Student: How does a binder grip a surface made largely of alanines, with arginines at its edges? That is the problem at this site on peroxyureidoacrylate/ureidoacrylate amidohydrolase RutB.

The target is: MSTTTAPRRALLVIDVQNEYFTGDMPIEYPSVDISLPNIVTAMAAARAAGVPVIVVQHDAPEASPIFAKGSDGWQLHPQVAAFAADHRINKSMGSAFAGTDLRAWLESHGIDTLTVIGYMTHNCDAATIYQAAHDGLQVEFLQDATGTLPYANAGGTASAEEIHRVFSTVFHSNFAAVVSTQDWLDAVRAGKPLDKDNIYLSNQRARKAQAN

The starting 65-residue minibinder is: GFDFSDYDEAQEPDYLVELLEEYVDDEELYDEVIEEAVESGFSEEFVRNIADLIVDTREREREEQ

This is the structural model for those sequences.
Amino acid sequence: MSTTTAPRRALLVIDVQNEYFTGDMPIEYPSVDISLPNIVTAMAAARAAGVPVIVVQHDAPEASPIFAKGSDGWQLHPQVAAFAADHRINKSMGSAFAGTDLRAWLESHGIDTLTVIGYMTHNCDAATIYQAAHDGLQVEFLQDATGTLPYANAGGTASAEEIHRVFSTVFHSNFAAVVSTQDWLDAVRAGKPLDKDNIYLSNQRARKAQAN
Amino acid sequence: GFDFSDYDEAQEPDYLVELLEEYVDDEELYDEVIEEAVESGFSEEFVRNIADLIVDTREREREEQ
């Protein structure tokens, strides 16, 4: 009988597809020269630790200017495509749970902790993180194995750095433990959970910093 | 020696993991896999991270049994 058990993790590799590298949606922050090696490291480490790896690929209609099913942009990045994943998911919505077998797969494998890597921070990653947290999963977000790009629209303008920083801060306040890939490797080696913050303390620290 | 002669195959994380898992209980051969992987073009940091994780995971599994 065990009184303490290690987190039962799965690594979720979201939408690491060529559109974000050489296509029409180039990731800007963190640079893919940082995030892709970290994605590969996390996948190899998961395999080495017996952590299941789930690879997600986004499908858009053939007429779409981005991620059109069958196009070069739609293809998984070669370094992810070469990996022998434990499960593969094709999705057409933001959340990796929406219209897929992800929830059932996680339940049938006894997973209690979902580690999110891949693209994009504010989009598919965020939609998946929010849904996982609401479903009662512990969620981990590897800040240097993810990334995004800038927007300008009626809501304003935001650089890739601003989007990544803002969403990471919001995630850590309530939804996911935001850590580096190396911190995650250390936690996996130790069989230990990673902690996130809460909205009260996160806000209190920000208010104290403003008063100074 | 260990065969990392095909650069594309040697960069696949699955192959390195398989070899390290196979030899984790033989310190001399384990070190040889690490050395050969780095010499063939794997990043030393990458190889070290994976190798240490396999050892630590094996030790934790033994303690939990």
């Amino acid at each position: 009988m065990s009184t303490t058990t290690a987190p039962r993790r799965a690594l979720l590799v979201i939408d690491v597809q060529n559109e974000y590298f050489t296509g029409d949606m180039p990731i800007e922050y963190p640079s893919v020269d940082i995030s892709l090696p970290n994605i590969v490291t996390a996948m190899a480490a998961a395999r080495a630790a017996g952590v299941p790896v789930i690879v997600v690929q986004h499908d858009a209609p053939e007429a779409s200017p981005i991620f059109a099913k069958g196009s070069d942009g739609w293809q998984l990045h070669p370094q992810v495509a070469a990996f022998a994943a434990d499960h593969r998911i094709n999705k057409s919505m933001g959340s990796a749970f929406a219209g897929t077998d992800l929830r059932a797969w996680l339940e049938s494998h006894g997973i209690d902790t979902l580690t999110v890597i891949g693209y994009m921070t504010h989009n598919c990653d965020a939609a998946t993180i929010y849904q996982a947290a609401h479903d009662g999963l512990q969620v981990e977000f590897l800040q240097d194995a993810t990334g995004t790009l800038p927007y300008a629209n009626a809501g304003g303008t935001a650089s890739a750095e601003e989007i990544h920083r803002v969403f990471s801060t919001v995630f850590h306040s309530n939804f996911a433990a935001v850590v580096s890939t190396q911190d995650w490797l250390d936690a996996v080696r130790a069989g230990k959970p990673l902690d996130k913050d809460n909205i009260y303390l996160s806000n209190q620290r920000a208010r104290k910093a403003q008063a100074n | 020696g260990f065969d990392f002669s095909d650069y594309d195959e040697a960069q696949e994380p699955d192959y390195l993991v398989e070899l390290l898992e196979e030899y984790v209980d033989d310190e001399e051969l384990y070190d040889e896999v690490i050395e050969e992987a780095v010499e063939s073009g794997f990043s030393e940091e990458f190889v070290r991270n994976i190798a240490d994780l396999i050892v630590d995971t094996r030790e934790r599994e033994r303690e939990e049994q």

Tutor: Alanines offer only methyl groups to pack against, while arginines offer both charge and a long aliphatic stem. The binder's first and third helices face the target's helical Ala44, Ala45, Ala48 and Ala49, flanked by Arg47 and Arg189. Every structure and outcome here is computed, not measured in an assay.

Student: Each trial mutates the parent, the best binder so far. Does glutamate 18 to aspartate gain or lose affinity?

Tutor: It gains a great deal of predicted affinity and becomes the parent. On the binder's first helix, Glu18 only grazes the target's Arg47, whereas Asp18 forms a salt bridge with it. The shorter side chain probably places the charge better. The binder's Asp14 also gains a backbone hydrogen bond to Arg47, though its Val17 leaves the target's Ala48.

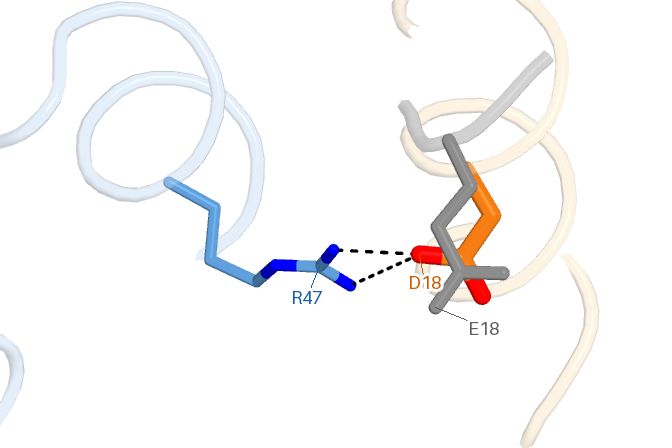
Glutamate 18 to aspartate beside the target's Arg47, with the old side chain gray, the new one orange and target residues blue. Dashes in these pictures mark polar contacts in a single prediction; some don't hold up in repeat predictions, and the text doesn't count them.

Student: Does phenylalanine 46 to glutamate disrupt association?

Tutor: Yes, severely, in the prediction. Phe46, on the third helix, packs against the target's Thr41 and Ala44; with glutamate, no reliable pose emerges. A carboxylate is probably a poor cover for those methyl groups.

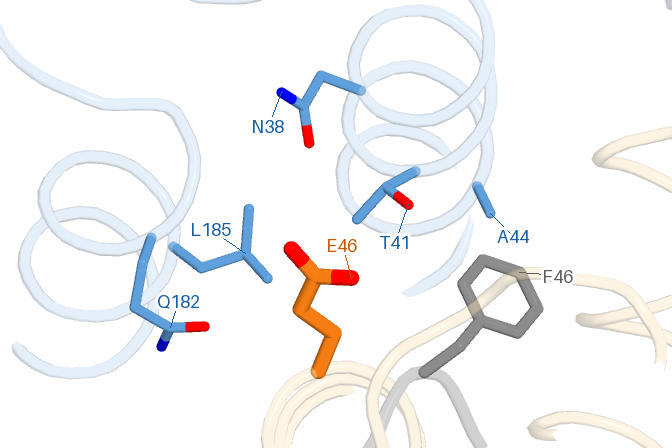
Phenylalanine 46 to glutamate, with the target's Thr41, Ala44 and Leu185.

Student: Would glutamate 21 to lysine with leucine 53 to valine make the binder better?

Tutor: Probably, yes; the predicted gain puts both into the parent. Glu21 hardly reaches the target, while Lys21 hydrogen-bonds to the backbone of its Arg47. On the third helix, Val53 trades leucine's contacts with the target's Ala45 and Val188 for Ala48 and Ala49, keeping Arg189. The binder's Val17 also regains Ala48. Either mutation could be responsible.

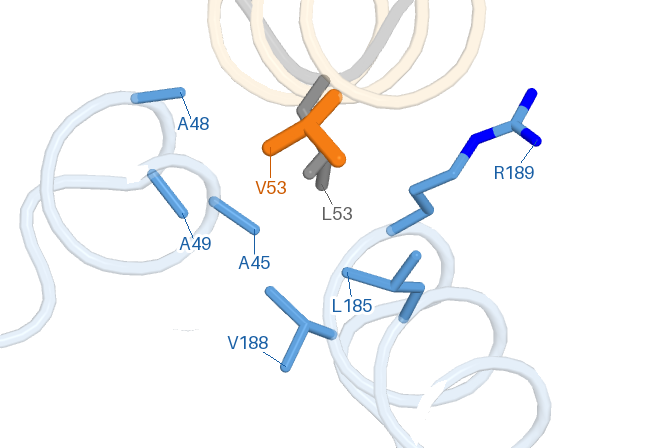
Leucine 53 to valine among the target's Ala45, Ala48, Ala49, Val188 and Arg189.

Student: Is affinity gained or lost with glutamine 11 to glutamate plus valine 53 to alanine?

Tutor: Predicted affinity falls sharply. Loop position 11 only brushes the target's Ala82 either way, but Ala53 scarcely reaches the surface that valine packs against. Alanine facing alanines probably leaves a gap, although the pairing prevents firm blame.

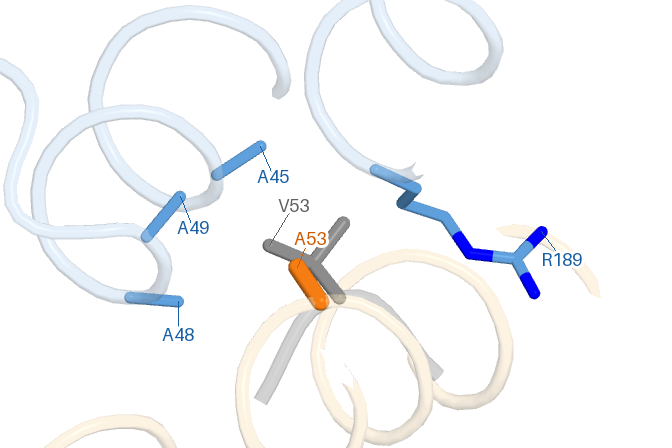
Valine 53 to alanine, facing the target's Ala45, Ala48, Ala49 and Arg189.

Student: Does aspartate 56 to glutamate disturb association?

Tutor: Yes, the modelled association weakens. Both acids, on the third helix, pack against the target's Arg189 and form a salt bridge with it. Elsewhere, the binder's Arg60 loses a hydrogen bond to the target's Val188 backbone, while Asp14 regains one to Arg47. These contacts don't clearly explain the decline.

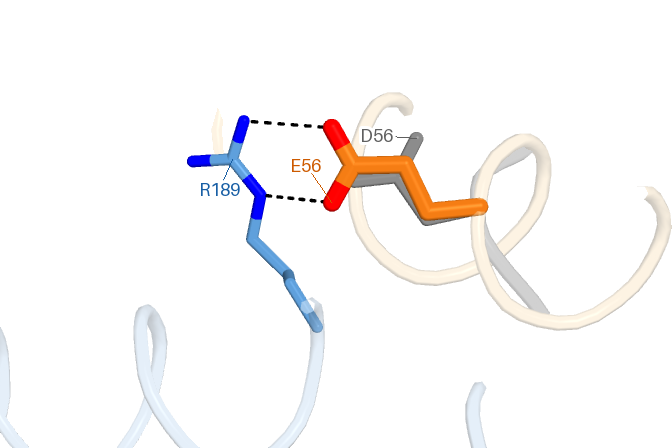
Aspartate 56 to glutamate next to the target's Arg189.

Student: Would valine 17 to leucine with valine 53 to glutamate improve the binder?

Tutor: Probably not; it looks far worse, with no dependable predicted pose. The parent's Val17 rests on the target's Ala44, Arg47 and Ala48, and Val53 also lies over alanines. Leucine may crowd the first spot, or glutamate may bury a charge in the second.

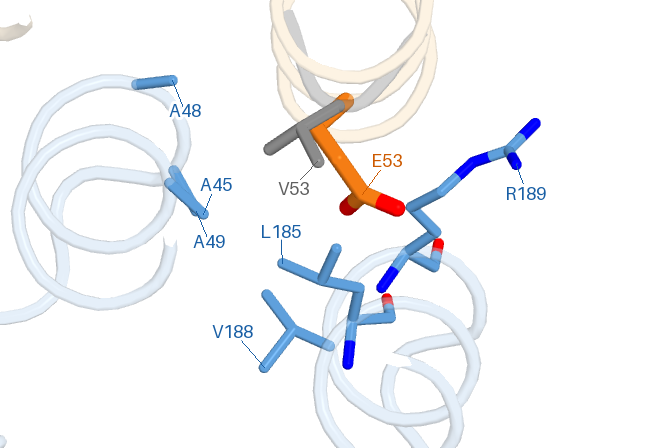
Valine 53 to glutamate, laid onto the earlier pose, near the target's Ala48, Ala49 and Arg189.

Student: Tell me whether valine 17 to glutamine with threonine 57 to tyrosine gains or loses affinity.

Tutor: It is predicted to lose heavily, and the model cannot place it convincingly. Glutamine brings a polar amide to Val17's nonpolar seat, while tyrosine puts a large ring where the third helix's Thr57 meets the target's Ala49. Either could spoil a close fit.

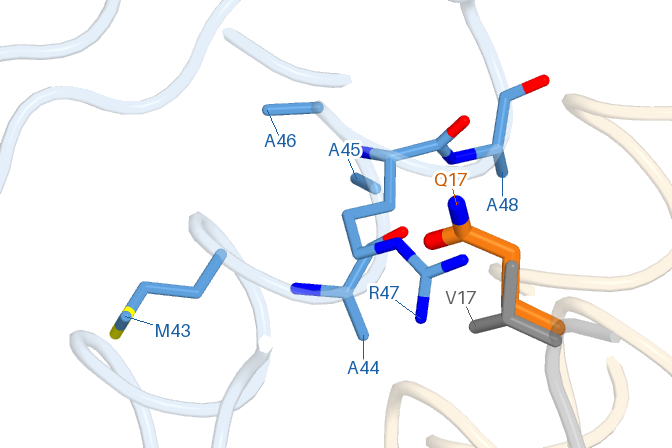
Valine 17 to glutamine, laid onto the earlier pose, by the target's Ala44, Arg47 and Ala48.

Student: Does glutamate 45 to alanine disrupt association?

Tutor: No, predicted association is essentially unaffected, and the parent stays. Although on the third helix, neither residue touches the target consistently. The binder's Pro13 loses contact with the target's Phe83, at no apparent cost.

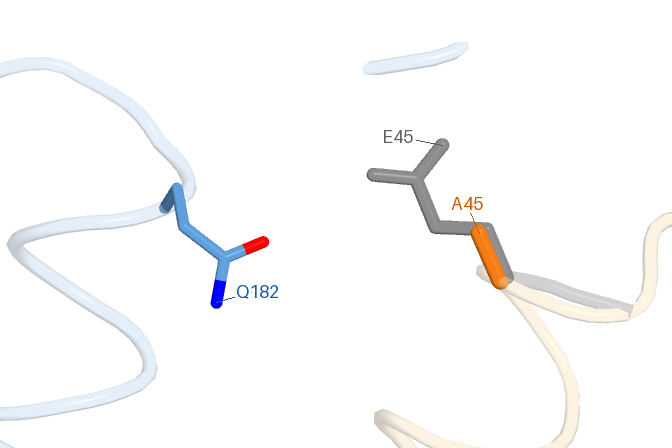
Glutamate 45 to alanine, with the target's Gln182.

Student: Would valine 17 to leucine with aspartate 52 to tryptophan help?

Tutor: Probably not; the prediction is much worse and gives no trustworthy pose. Tryptophan cannot make the salt bridge from the binder's Asp52 to the target's Arg189. Leu17 again accompanies a large loss, suggesting limited room there, though it has not appeared alone.

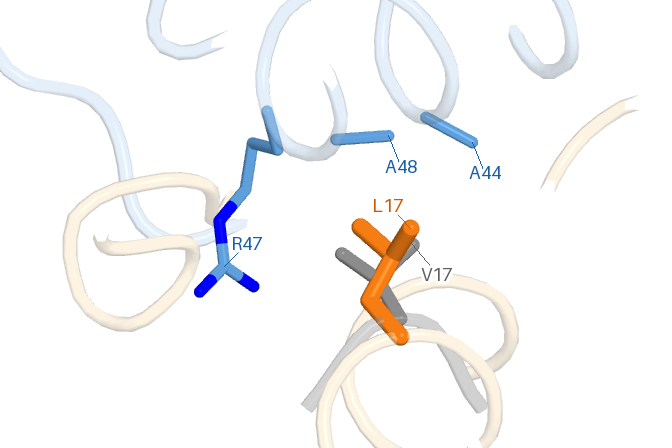
Valine 17 to leucine, laid onto the earlier pose, against the target's Ala44, Arg47 and Ala48.

Student: Does phenylalanine 46 to aspartate raise or lower affinity?

Tutor: It lowers computed affinity greatly. Asp46 touches and hydrogen-bonds to the target's Thr41, but gives up the ring's packing on Val40 and Ala44. Both acids do badly here, so nonpolar coverage seems worth more than a hydrogen bond.

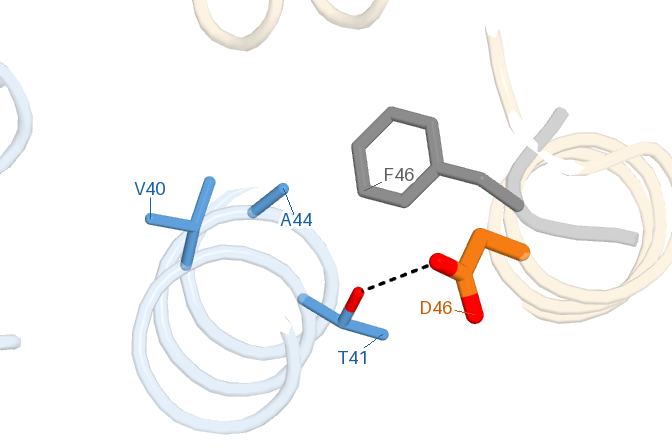
Phenylalanine 46 to aspartate beside the target's Val40, Thr41 and Ala44.

Student: Is association disrupted by alanine 10 to asparagine with arginine 60 to isoleucine?

Tutor: No, it is predicted to hold about level, so neither is kept. In the binder's loop, Asn10 adds the target's Pro78 to alanine's contact with Gln79. On the third helix, Ile60 packs on the target's Ala190, replacing arginine's hydrogen bonds to the Val188 and Arg189 backbone. The binder's Thr57 also picks up Val188, so new packing may offset the lost bonds.

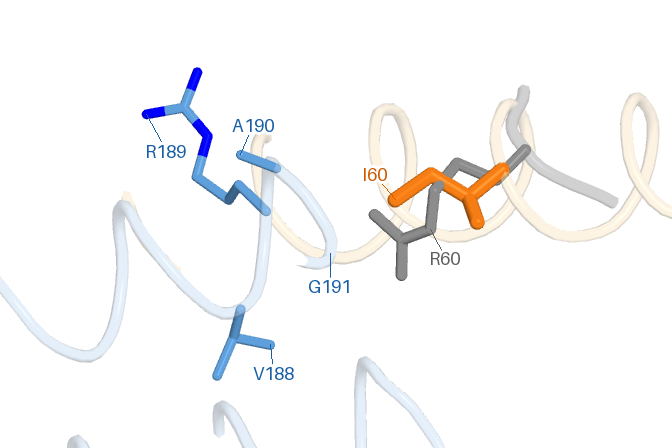
Arginine 60 to isoleucine near the target's Val188, Arg189 and Ala190.

Student: Would alanine 10 to valine with lysine 21 to serine make a better binder?

Tutor: Probably not; it looks unchanged, leaving the parent in place. Val10 leaves the target's Gln79 and just skims Ala82, and Ser21 lacks lysine's hydrogen bond to Arg47. That bond therefore seems dispensable.

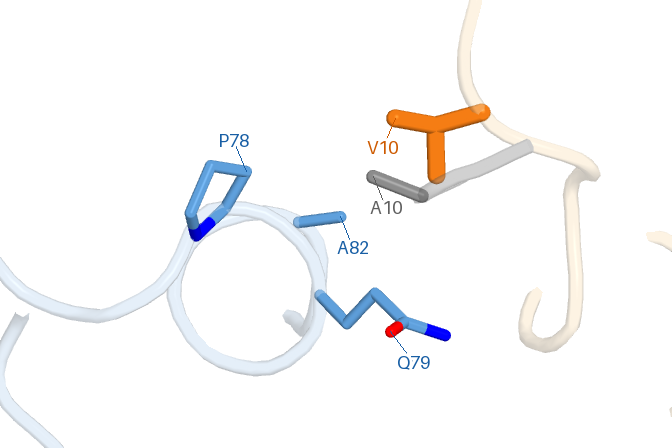
Alanine 10 to valine, with the target's Pro78, Gln79 and Ala82.

Student: Does alanine 10 to tryptophan gain or lose affinity?

Tutor: Neither; expected affinity is about the same, and alanine stays. Trp10 gives up the target's Gln79 and finds no lasting partner. This loop position appears to contribute little, whatever its size.

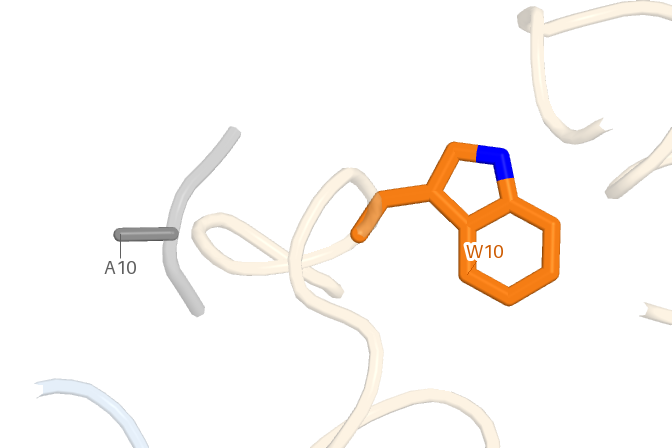
Alanine 10 to tryptophan, with the old binder laid onto the new pose and no target residue close enough to draw.

Student: Does valine 53 to leucine with isoleucine 54 to leucine disrupt association?

Tutor: Yes, predicted association is weaker. Leu53 recovers the target's Ala45 and Val188 but leaves Ala48, which position 54 touches either way. The binder's Lys21 also loses its hydrogen bond and sits near the like charge of the target's Arg47. Beta-branched side chains may fit these alanines better, but neither mutation is isolated.

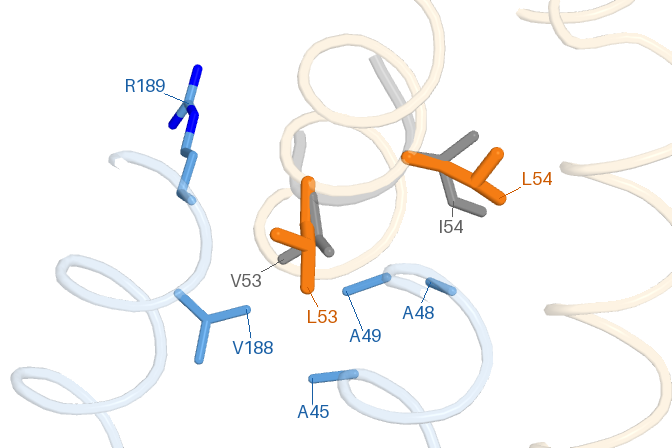
Valine 53 to leucine and isoleucine 54 to leucine, over the target's Ala45, Ala48, Ala49, Val188 and Arg189.

Student: Would aspartate 14 to proline with aspartate 56 to alanine be an improvement?

Tutor: Probably, yes; predicted binding improves, and this becomes the parent. Pro14 surrenders a salt bridge to the target's Arg47 and a hydrogen bond to the Ala84 backbone, but keeps packing on Arg47 and Phe83 and adds Ala82. Proline often suits the start of a helix, as here. Ala56 still touches the target's Arg189 without a salt bridge, while the binder's Asp52 stops packing against it. Shedding charges that are costly to desolvate may help, though the credit cannot be divided.

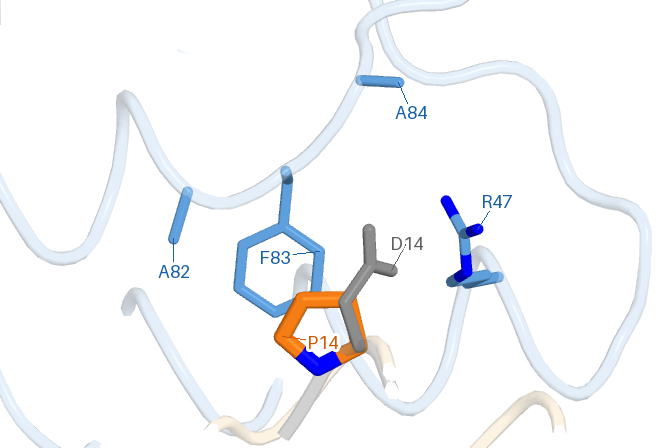
Aspartate 14 to proline among the target's Arg47, Ala82, Phe83 and Ala84.

Student: Tell me whether aspartate 52 to lysine with threonine 57 to proline gains or loses affinity.

Tutor: It suffers a large predicted loss, with no credible pose. Asp52 now only grazes the target's Arg189, but lysine could repel it. Proline replaces Thr57 against the target's Ala49 and may distort the third helix from within.

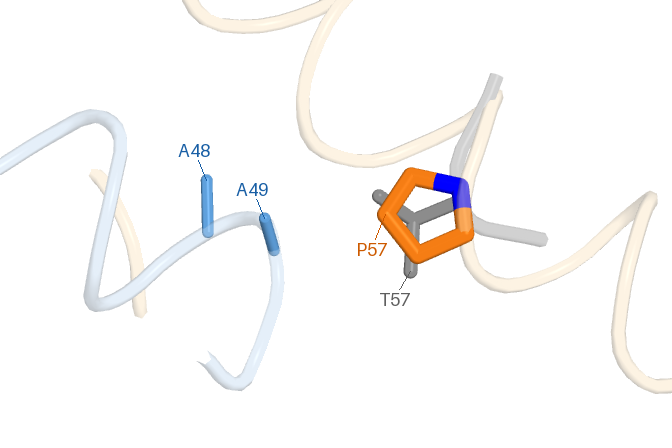
Threonine 57 to proline, laid onto the earlier pose, beside the target's Ala48 and Ala49.

Student: Which design is best overall?

Tutor: The one carrying Pro14, Asp18, Lys21, Val53 and Ala56. It is predicted to bind far better than the start, with a confidently modelled interface.

Its sequence is: GFDFSDYDEAQEPPYLVDLLKEYVDDEELYDEVIEEAVESGFSEEFVRNIADVIVATREREREEQ

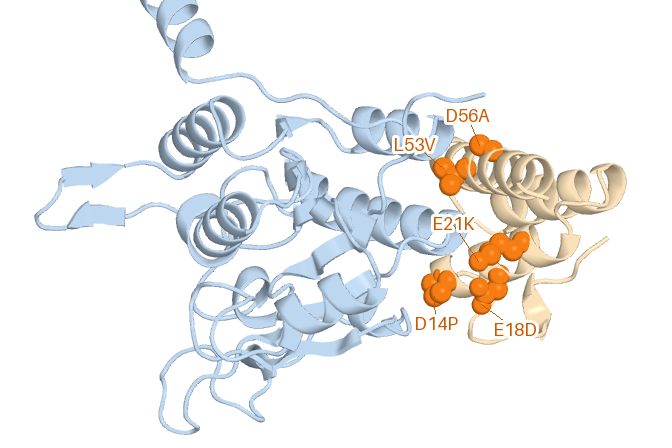
The final complex, target pale blue and binder pale orange, with side chains that differ from the start as orange spheres.

Student: So what does this target want from a binder?

Tutor: The predictions favor close nonpolar coverage of its alanines by the binder's Val17, Ile50, Val53, Ile54 and Thr57, with the Phe46 ring over the target's Thr41 and Ala44. At the edges, they favor a short acid at binder position 18 for the target's Arg47 and, as a pair, Pro14 by its Phe83 and Ala56 by its Arg189. Binder positions 10, 21, 45 and 60 look tolerant.

They disfavor acids at binder position 46 and glutamate at 56. From paired mutations, and so less certainly, they also argue against larger residues at 17, alanine, leucine or glutamate at 53, tryptophan or lysine at 52, and tyrosine or proline at 57.